# Side-chain chemistry at the interface of a minibinder and a tail assembly chaperone

A site that combines hydrophobic helical surface with acidic and basic side chains poses a double problem: a binder must cover the nonpolar part without stranding the charges around it. The target here is a tail assembly chaperone from Streptomycetaceae, possibly a single domain of it, and the binder is a 78-residue miniprotein. All structures and changes in binding described here are computational predictions, not experimental observations.

Target sequence: MSEHVQPLEAEDFDAWVSETNANIRPASIKIGGTVHVMPVGVPIAFTLQTRRLADREDVGALRTILVPIFGEQALDAWESTSPFGTEALPVLLRWCGANMAKPGSMSIAEAAASVEEDDAGKAPKNRAEKRAAAKKTKSSGKRS

Starting binder sequence: SLYNALQFYASFIIFLGILARVLRKQASETSDGGRSAALRDLARRVLNVFPRTVEDAAETEVEYEEEQRRRLGLPPAQ

This is the structural model for those sequences.
């Protein structure tokens, strides 16, 4: 007598993911004249590759980790055209970190202000203090 | 949720560590002292990205939750 254990009917994870993501508006950013749309949700490949390559110190590891986020074409373009200087890299990373975790949670201006505060050796404690500081800086810059 | 954001930040911290080590390795392989120093400075600035991103995400979640309770008329003690 054949007593194959039949699996339970498959549940449709793809449908659940599609419904869950249907109303999420991913963040996007223009770099080198091209708009890049961030992934909807955190790519599992980013998480898995980051942990697998945690002890690496080569550019190939960085590329492998970043491909799930930006794609090969964007990374190739940035390596060849250098659309921003090294001083902008911390701003981009701050923006990416915030917007991958929660789309729309940080503007480029907010990321830049945060980096400027770190470079000056000051660290405002909350967003209200950051907004007040950014407002004062804008007024001062206008007069200068 | 905050837990999902923190799991992402754990991977992001590891990535920033890899990037900083790449930059420091490139600095050690560069004979130009000015360029080498610039690469080390960039590595240091990259490692500072983490505290701001995690702090901002946590503050945003708290502010968002408080605003939603206020809009729904819920008391602070549920």
């Amino acid at each position: 007598m054949s007593e194959h254990v039949q699996p339970l009917e498959a549940e449709d994870f793809d449908a659940w993911v599609s419904e869950t993501n249907a109303n999420i508006r991913p963040a996007s950013i223009k770099i080198g004249g091209t708009v890049h749309v961030m992934p909807v949700g955190v790519p599992i490949a980013f998480t898995l590759q980051t942990r697998r390559l945690a002890d690496r110190e080569d550019v190939g590891a960085l590329r492998t980790i970043l491909v799930p986020i930006f794609g090969e074409q964007a990374l190739d373009a940035w390596e060849s055209t250098s659309p921003f200087g090294t001083e902008a890299l911390p701003v981009l990373l701050r923006w990416c970190g915030a917007n991958m975790a929660k789309p729309g949670s940080m503007s480029i201006a907010e990321a830049a202000a945060s980096v400027e505060e770190d470079d000056a050796g000051k660290a405002p404690k909350n967003r209200a203090e950051k907004r007040a500081a950014a407002k004062k800086t804008k007024s001062s810059g206008k007069r200068s | 949720s905050l837990y999902n954001a923190l799991q992402f930040y754990a991977s992001f911290i590891i990535f920033l560590g890899i990037l900083a080590r790449v930059l420091r390795k490139q600095a050690s392989e560069t004979s130009d002292g000015g360029r080498s120093a610039a690469l080390r400075d960039l590595a240091r600035r990259v490692l500072n990205v983490f505290p701001r991103t995690v702090e901002d995400a946590a503050e945003t979640e708290v502010e968002y939750e408080e605003e939603q309770r206020r809009r729904l008329g819920l008391p602070p003690a549920q």

At the start, binder helix 1 lies along target residues including Phe46, Ala54, Leu62 and Ala101, while helix 2 crosses the target's Pro90, Leu93 and Arg94 and reaches Asp118. Each round substitutes binder residues in the running best and is compared with it.

## The hydrophobic face and its acidic border

Round 1 makes I18M, and the ranking is essentially unchanged. Ile18 rests against the target's Ala54 and Leu62, and methionine also reaches Leu53 and Ile65. Meanwhile, binder Arg21 loses its hydrogen bond to the backbone of target Arg56, and binder Lys25 leaves target Glu57, which may offset the wider packing. Isoleucine stays.

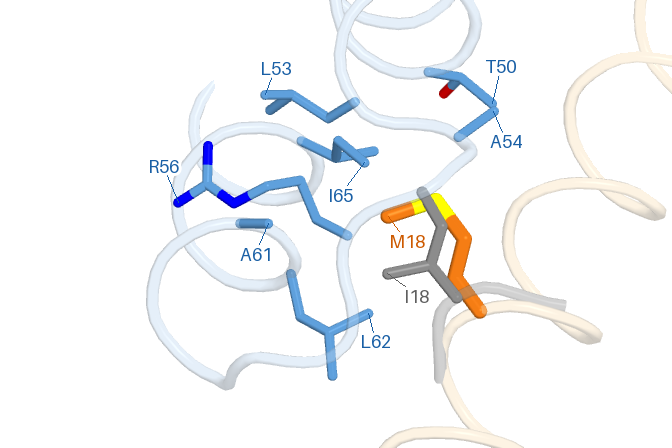
I18M near target Leu53, Ala54, Leu62 and Ile65, with the old side chain gray, the new one orange and target residues blue. Dashes in these pictures mark polar contacts in a single prediction; a bond that most other predictions lack is treated as absent in the text.

Round 2 pairs N48R with E55A, and the modelled interface improves. Asn48 only grazes target Asp118, whereas arginine hydrogen-bonds to its backbone. Alanine gives up Glu55's marginal contact with target Pro124 and Lys125, and binder Leu19 gains packing on target Leu93. A long cation plausibly suits this acidic stretch, although neither substitution is tested alone. Both enter the running best.

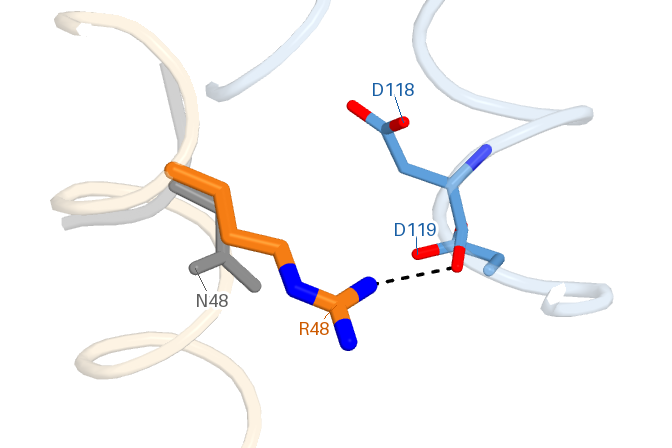
N48R beside target Asp118 and Asp119.

In round 3, V22H is computed to be neutral. Valine touches the target's Glu57, Asp58 and Leu62; histidine exchanges Asp58 for Val59 and hydrogen-bonds to the Glu57 backbone. This partly polar edge appears to accept either residue, and valine is retained.

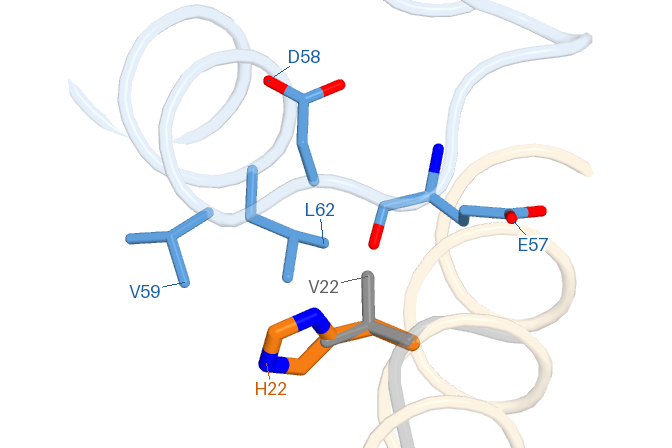
V22H among target Glu57, Asp58, Val59 and Leu62.

Round 4 combines F8L with the reversion R48N and ranks worse. Phe8 spans the target's Val42, Phe46, Gly97, Met100 and Ala101, but the smaller leucine misses Phe46 and Gly97. Asn48 forfeits the hydrogen bond to target Asp118, and binder Leu19 loses target Leu93. Either substitution could be responsible, and neither is kept.

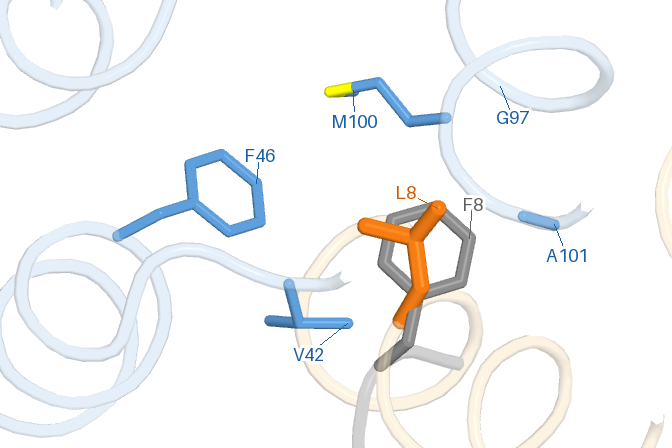
F8L with target Val42, Phe46, Gly97, Met100 and Ala101.

## Peripheral positions and the contact faces of both helices

S28A, in round 5, leaves the ranking about where it was. Neither serine nor alanine makes lasting contact with the target, so removing the hydroxyl probably matters little. Serine remains.

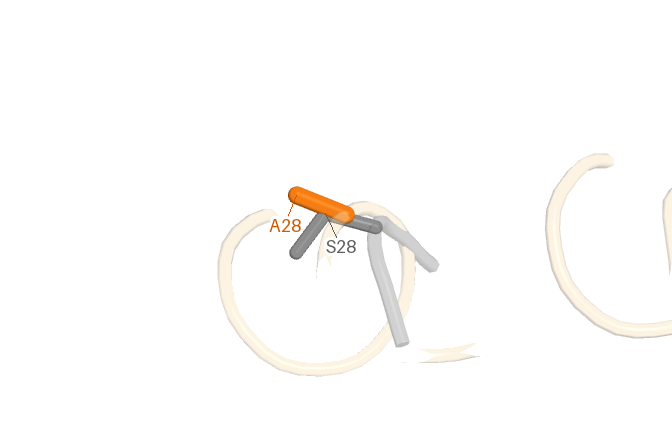
S28A, with no target residue near enough to draw.

Round 6 tests Q68E, which is computed to be neutral. Both side chains stay clear of the target, leaving the added charge without a partner there. The running best keeps glutamine.

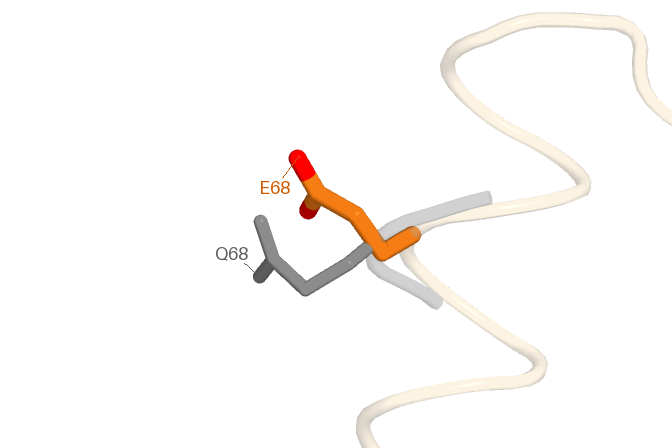
Q68E, with the old binder laid onto the new pose and no target residue within drawing range.

With S11A, F12K, K25H and R52A in round 7, the modelled interface deteriorates sharply. Ala11 keeps serine's contacts and adds target Thr47, but Lys12 abandons target Gly97, and His25 loses a faint contact with target Glu57. Ala52 cannot form arginine's salt bridges to target Glu117 and Asp118. The binder shifts, and its Phe8 leaves the target's Gly97, Met100 and Ala101. Placing a charge on the hydrophobic face and removing one from the acidic patch are both plausible causes. The set is discarded.

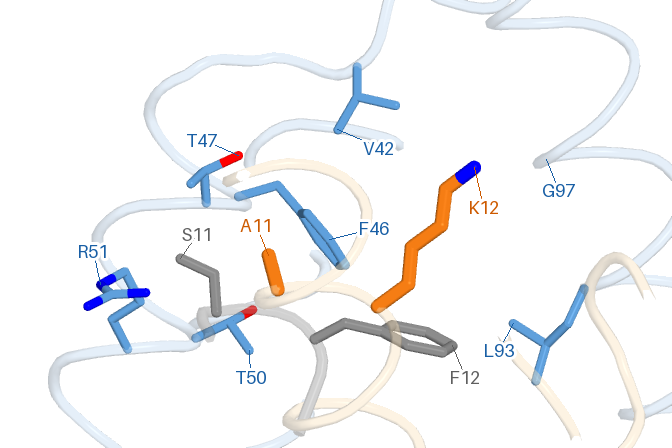
S11A and F12K near target Val42, Phe46, Thr47, Thr50 and Gly97.

Round 8, I18V, ranks about level with the running best. Valine preserves the packing on target Ala54 and Leu62 and adds Ile65. Together with round 1, this suggests some latitude in the size of the hydrophobic residue here. Ile18 is kept.

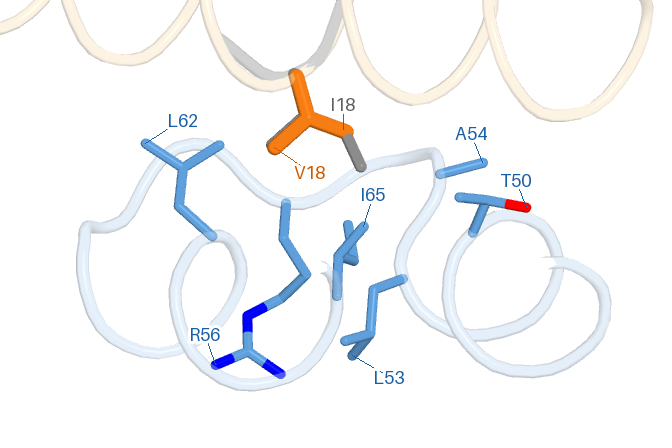
I18V facing target Ala54, Leu62 and Ile65.

Round 9 introduces A10S, R21K, F50R and Q78N, a combination computed to be favorable. Ser10 offers a hydrogen bond to target Arg51 that alanine could not. Lys21 keeps arginine's bond to the target's Ala54 backbone, loses that to Arg56 and lies against Glu57. Positions 50 and 78 have no stable target contact before or after. Elsewhere, binder Arg45 and Arg52 gain hydrogen bonds to the backbones of target Glu87 and Ser114, respectively, and binder Glu63 pairs with target Lys102. These polar additions may explain the gain, but no substitution can be singled out. All four are carried forward.

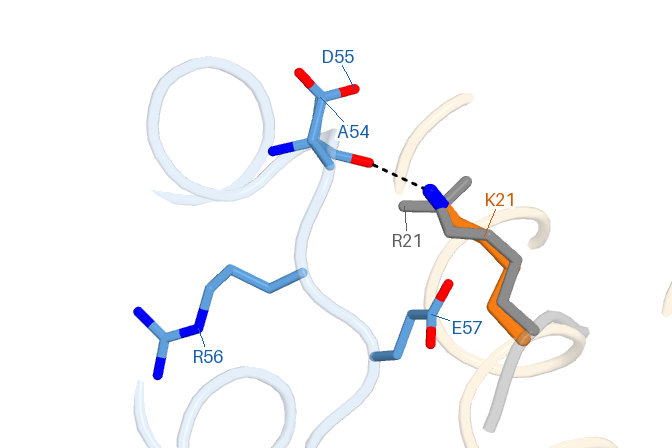
R21K beside target Ala54, Asp55, Arg56 and Glu57.

## The aromatic residues and arginines of the binder

Round 10 applies F8R, I14L, R45Q and R52L and ranks far worse. Arg8 holds none of phenylalanine's contacts, and Leu14 trades target Ala54 for Arg51. Gln45 retains target Pro90 but loses the salt bridge to Asp119, while Leu52 loses those to Glu117 and Asp118. The binder moves on the target, probably because nonpolar packing and charge pairing are disrupted together. Nothing is adopted.

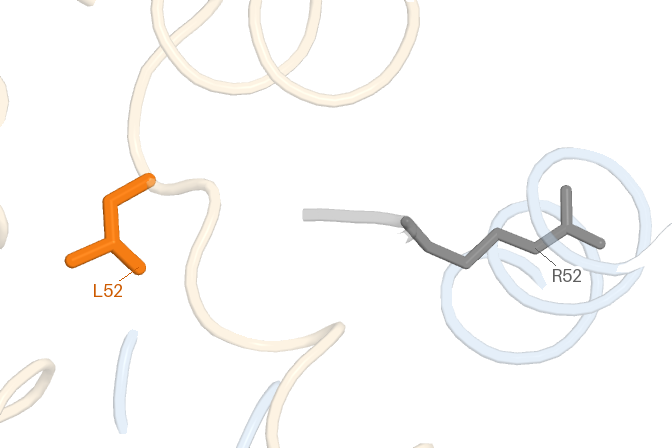
R52L, with the old binder laid onto the new pose and no target residue close enough to show.

The pairing of F8L and R48W in round 11 is computed to be strongly unfavorable. Leu8 now touches only target Val42 and Ala101. Trp48 lies against target Lys122 and bonds through the backbone to Arg94, but cannot reproduce the salt bridge that Arg48 by now makes with Asp119. Binder Leu16 and Leu19 also lose target Leu93. As in round 4, the effects of the two positions cannot be separated, and the pair is dropped.

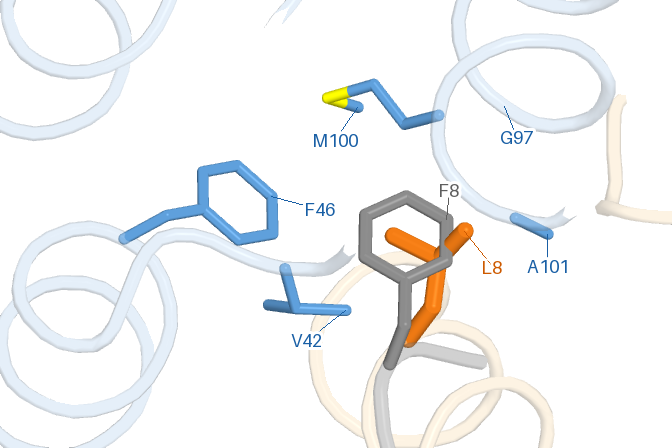
F8L against target Val42, Phe46, Gly97, Met100 and Ala101.

Round 12 brings F12L, L16F, V22R and L42Y, and the modelled interface deteriorates markedly. Leu12 touches target Leu93 instead of Gly97, and Phe16 keeps leucine's contact with Leu93. Arg22 retains only target Glu57, leaving Asp58, Val59 and Leu62. Tyr42 loses leucine's packing on the target's Thr86, Leu89 and Pro90. The pose shifts, perhaps because the larger, more polar residues fit these surfaces poorly. The running best stands.

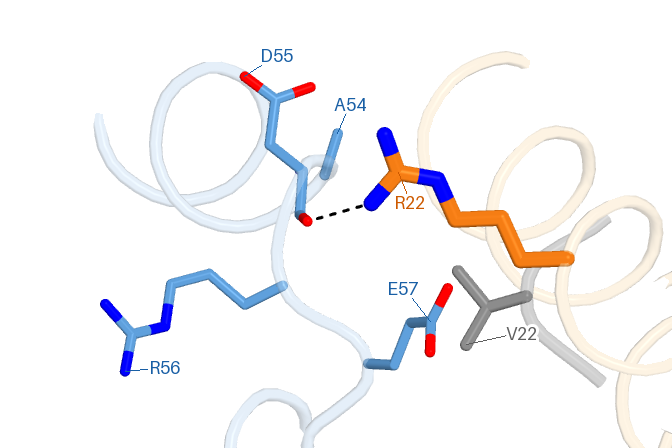
V22R near target Arg56 and Glu57, with the old binder laid onto the new pose.

In round 13, S11F, I18L, K25S and R52E together rank far worse. The complex cannot be placed reliably, so the new contacts are unknown. Previously, Ser11 touched target Phe46, Ile18 touched target Ala54, and Lys25 touched target Glu57. A bulky ring at position 11 might crowd the interface, and Glu52 might be repelled by arginine's former partners, target Glu117 and Asp118. None of these substitutions is retained.

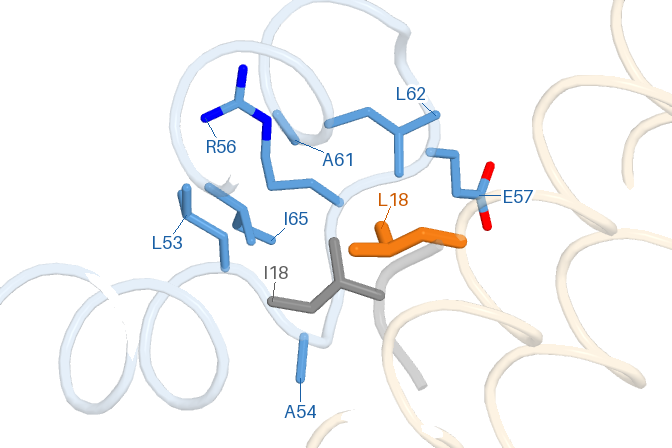
I18L near target Leu53, Ala54, Leu62 and Ile65.

F8M and K21N, in round 14, are computed to be highly unfavorable. Methionine reaches target Gly41 but, like leucine, misses Phe46 and Gly97, suggesting that a flexible chain covers this surface less well than a flat ring. The short Asn21 loses the hydrogen bond to target Ala54 and only brushes Arg56 and Glu57. Either loss may contribute, and both substitutions are set aside.

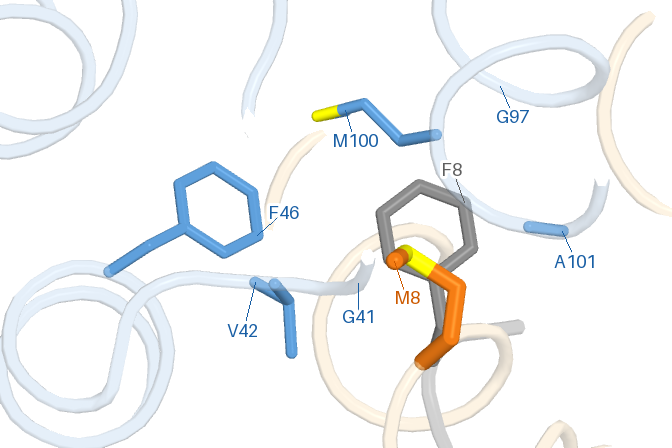
F8M with target Gly41, Val42, Phe46, Gly97, Met100 and Ala101.

## The carboxylates of helix 2

Round 15 makes D56E alone, and the modelled interface deteriorates severely. Aspartate and glutamate both form salt bridges with target Arg94 and Lys130, so the contacts do not explain the result. The extra methylene may make the geometry less comfortable. Aspartate stays.

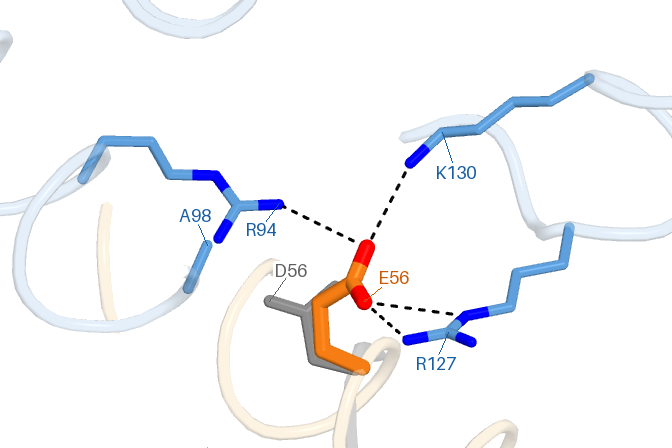
D56E near target Arg94, Ala98, Arg127 and Lys130.

Round 16 makes D41E alone and ranks better. Neither residue contacts the target consistently. Elsewhere, binder Ser11 gains target Thr50 and binder Thr60 hydrogen-bonds to target Lys102, while binder Arg52 loses its bond to target Ser114 but escapes the nearby positive charge of Arg94. The benefit seems indirect, possibly because glutamate favors a helix more than aspartate does. The substitution is kept.

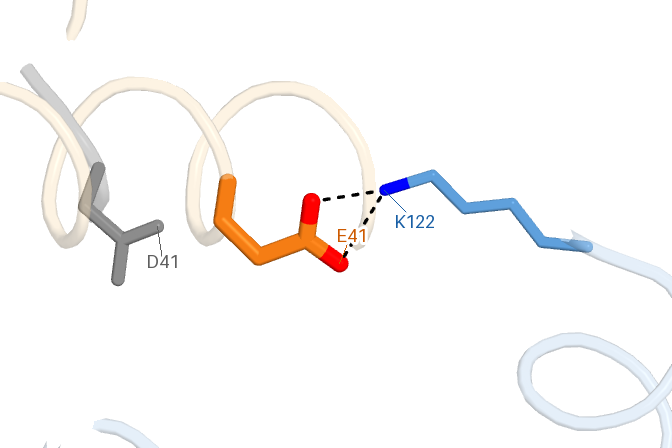
D41E with target Lys122.

## The assembled interface

The best design overall carries A10S, R21K, D41E, N48R, F50R, E55A and Q78N. It ranks far better than the start, and its interface is predicted with confidence.

Final binder sequence: SLYNALQFYSSFIIFLGILAKVLRKQASETSDGGRSAALRELARRVLRVRPRTVADAAETEVEYEEEQRRRLGLPPAN

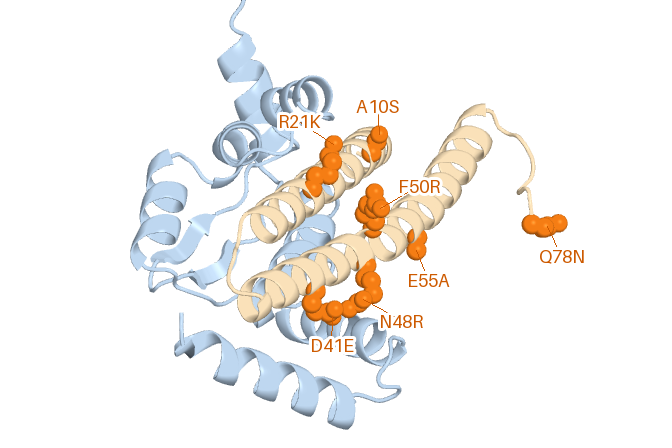
The whole final complex, with the target pale blue, the binder pale orange and side chains that differ from the start as orange spheres.

## What the target asks of a binder

The predictions favor a hydrophobic face on helix 1. Binder Phe8 covers the target surface around Phe46 and Gly97, and every design replacing it ranks worse, though always with other substitutions present. Binder Phe12, Phe15, Leu16 and Leu19 gather around target Leu93, and binder Leu42 on helix 2 covers target Leu89 and Pro90. Position 18 accepts isoleucine, valine or methionine, and position 22 valine or histidine. At position 21, lysine and arginine both reach the backbone of target Ala54.

Along helix 2, the predictions favor complementary charges: arginines at 45, 48 and 52 facing the target's Glu87 and Glu117 to Asp119, Asp56 against target Arg94, and Thr60 and Glu63 against target Lys102. Glutamate is preferred to aspartate at 41, despite making no persistent contact.

The clearest single change to avoid is lengthening Asp56 to glutamate. Evidence from combined substitutions also argues against charges at 8 or 12, bulky rings at 11 or 42, a short side chain at 21, and removal of the helix 2 arginines, above all Arg52.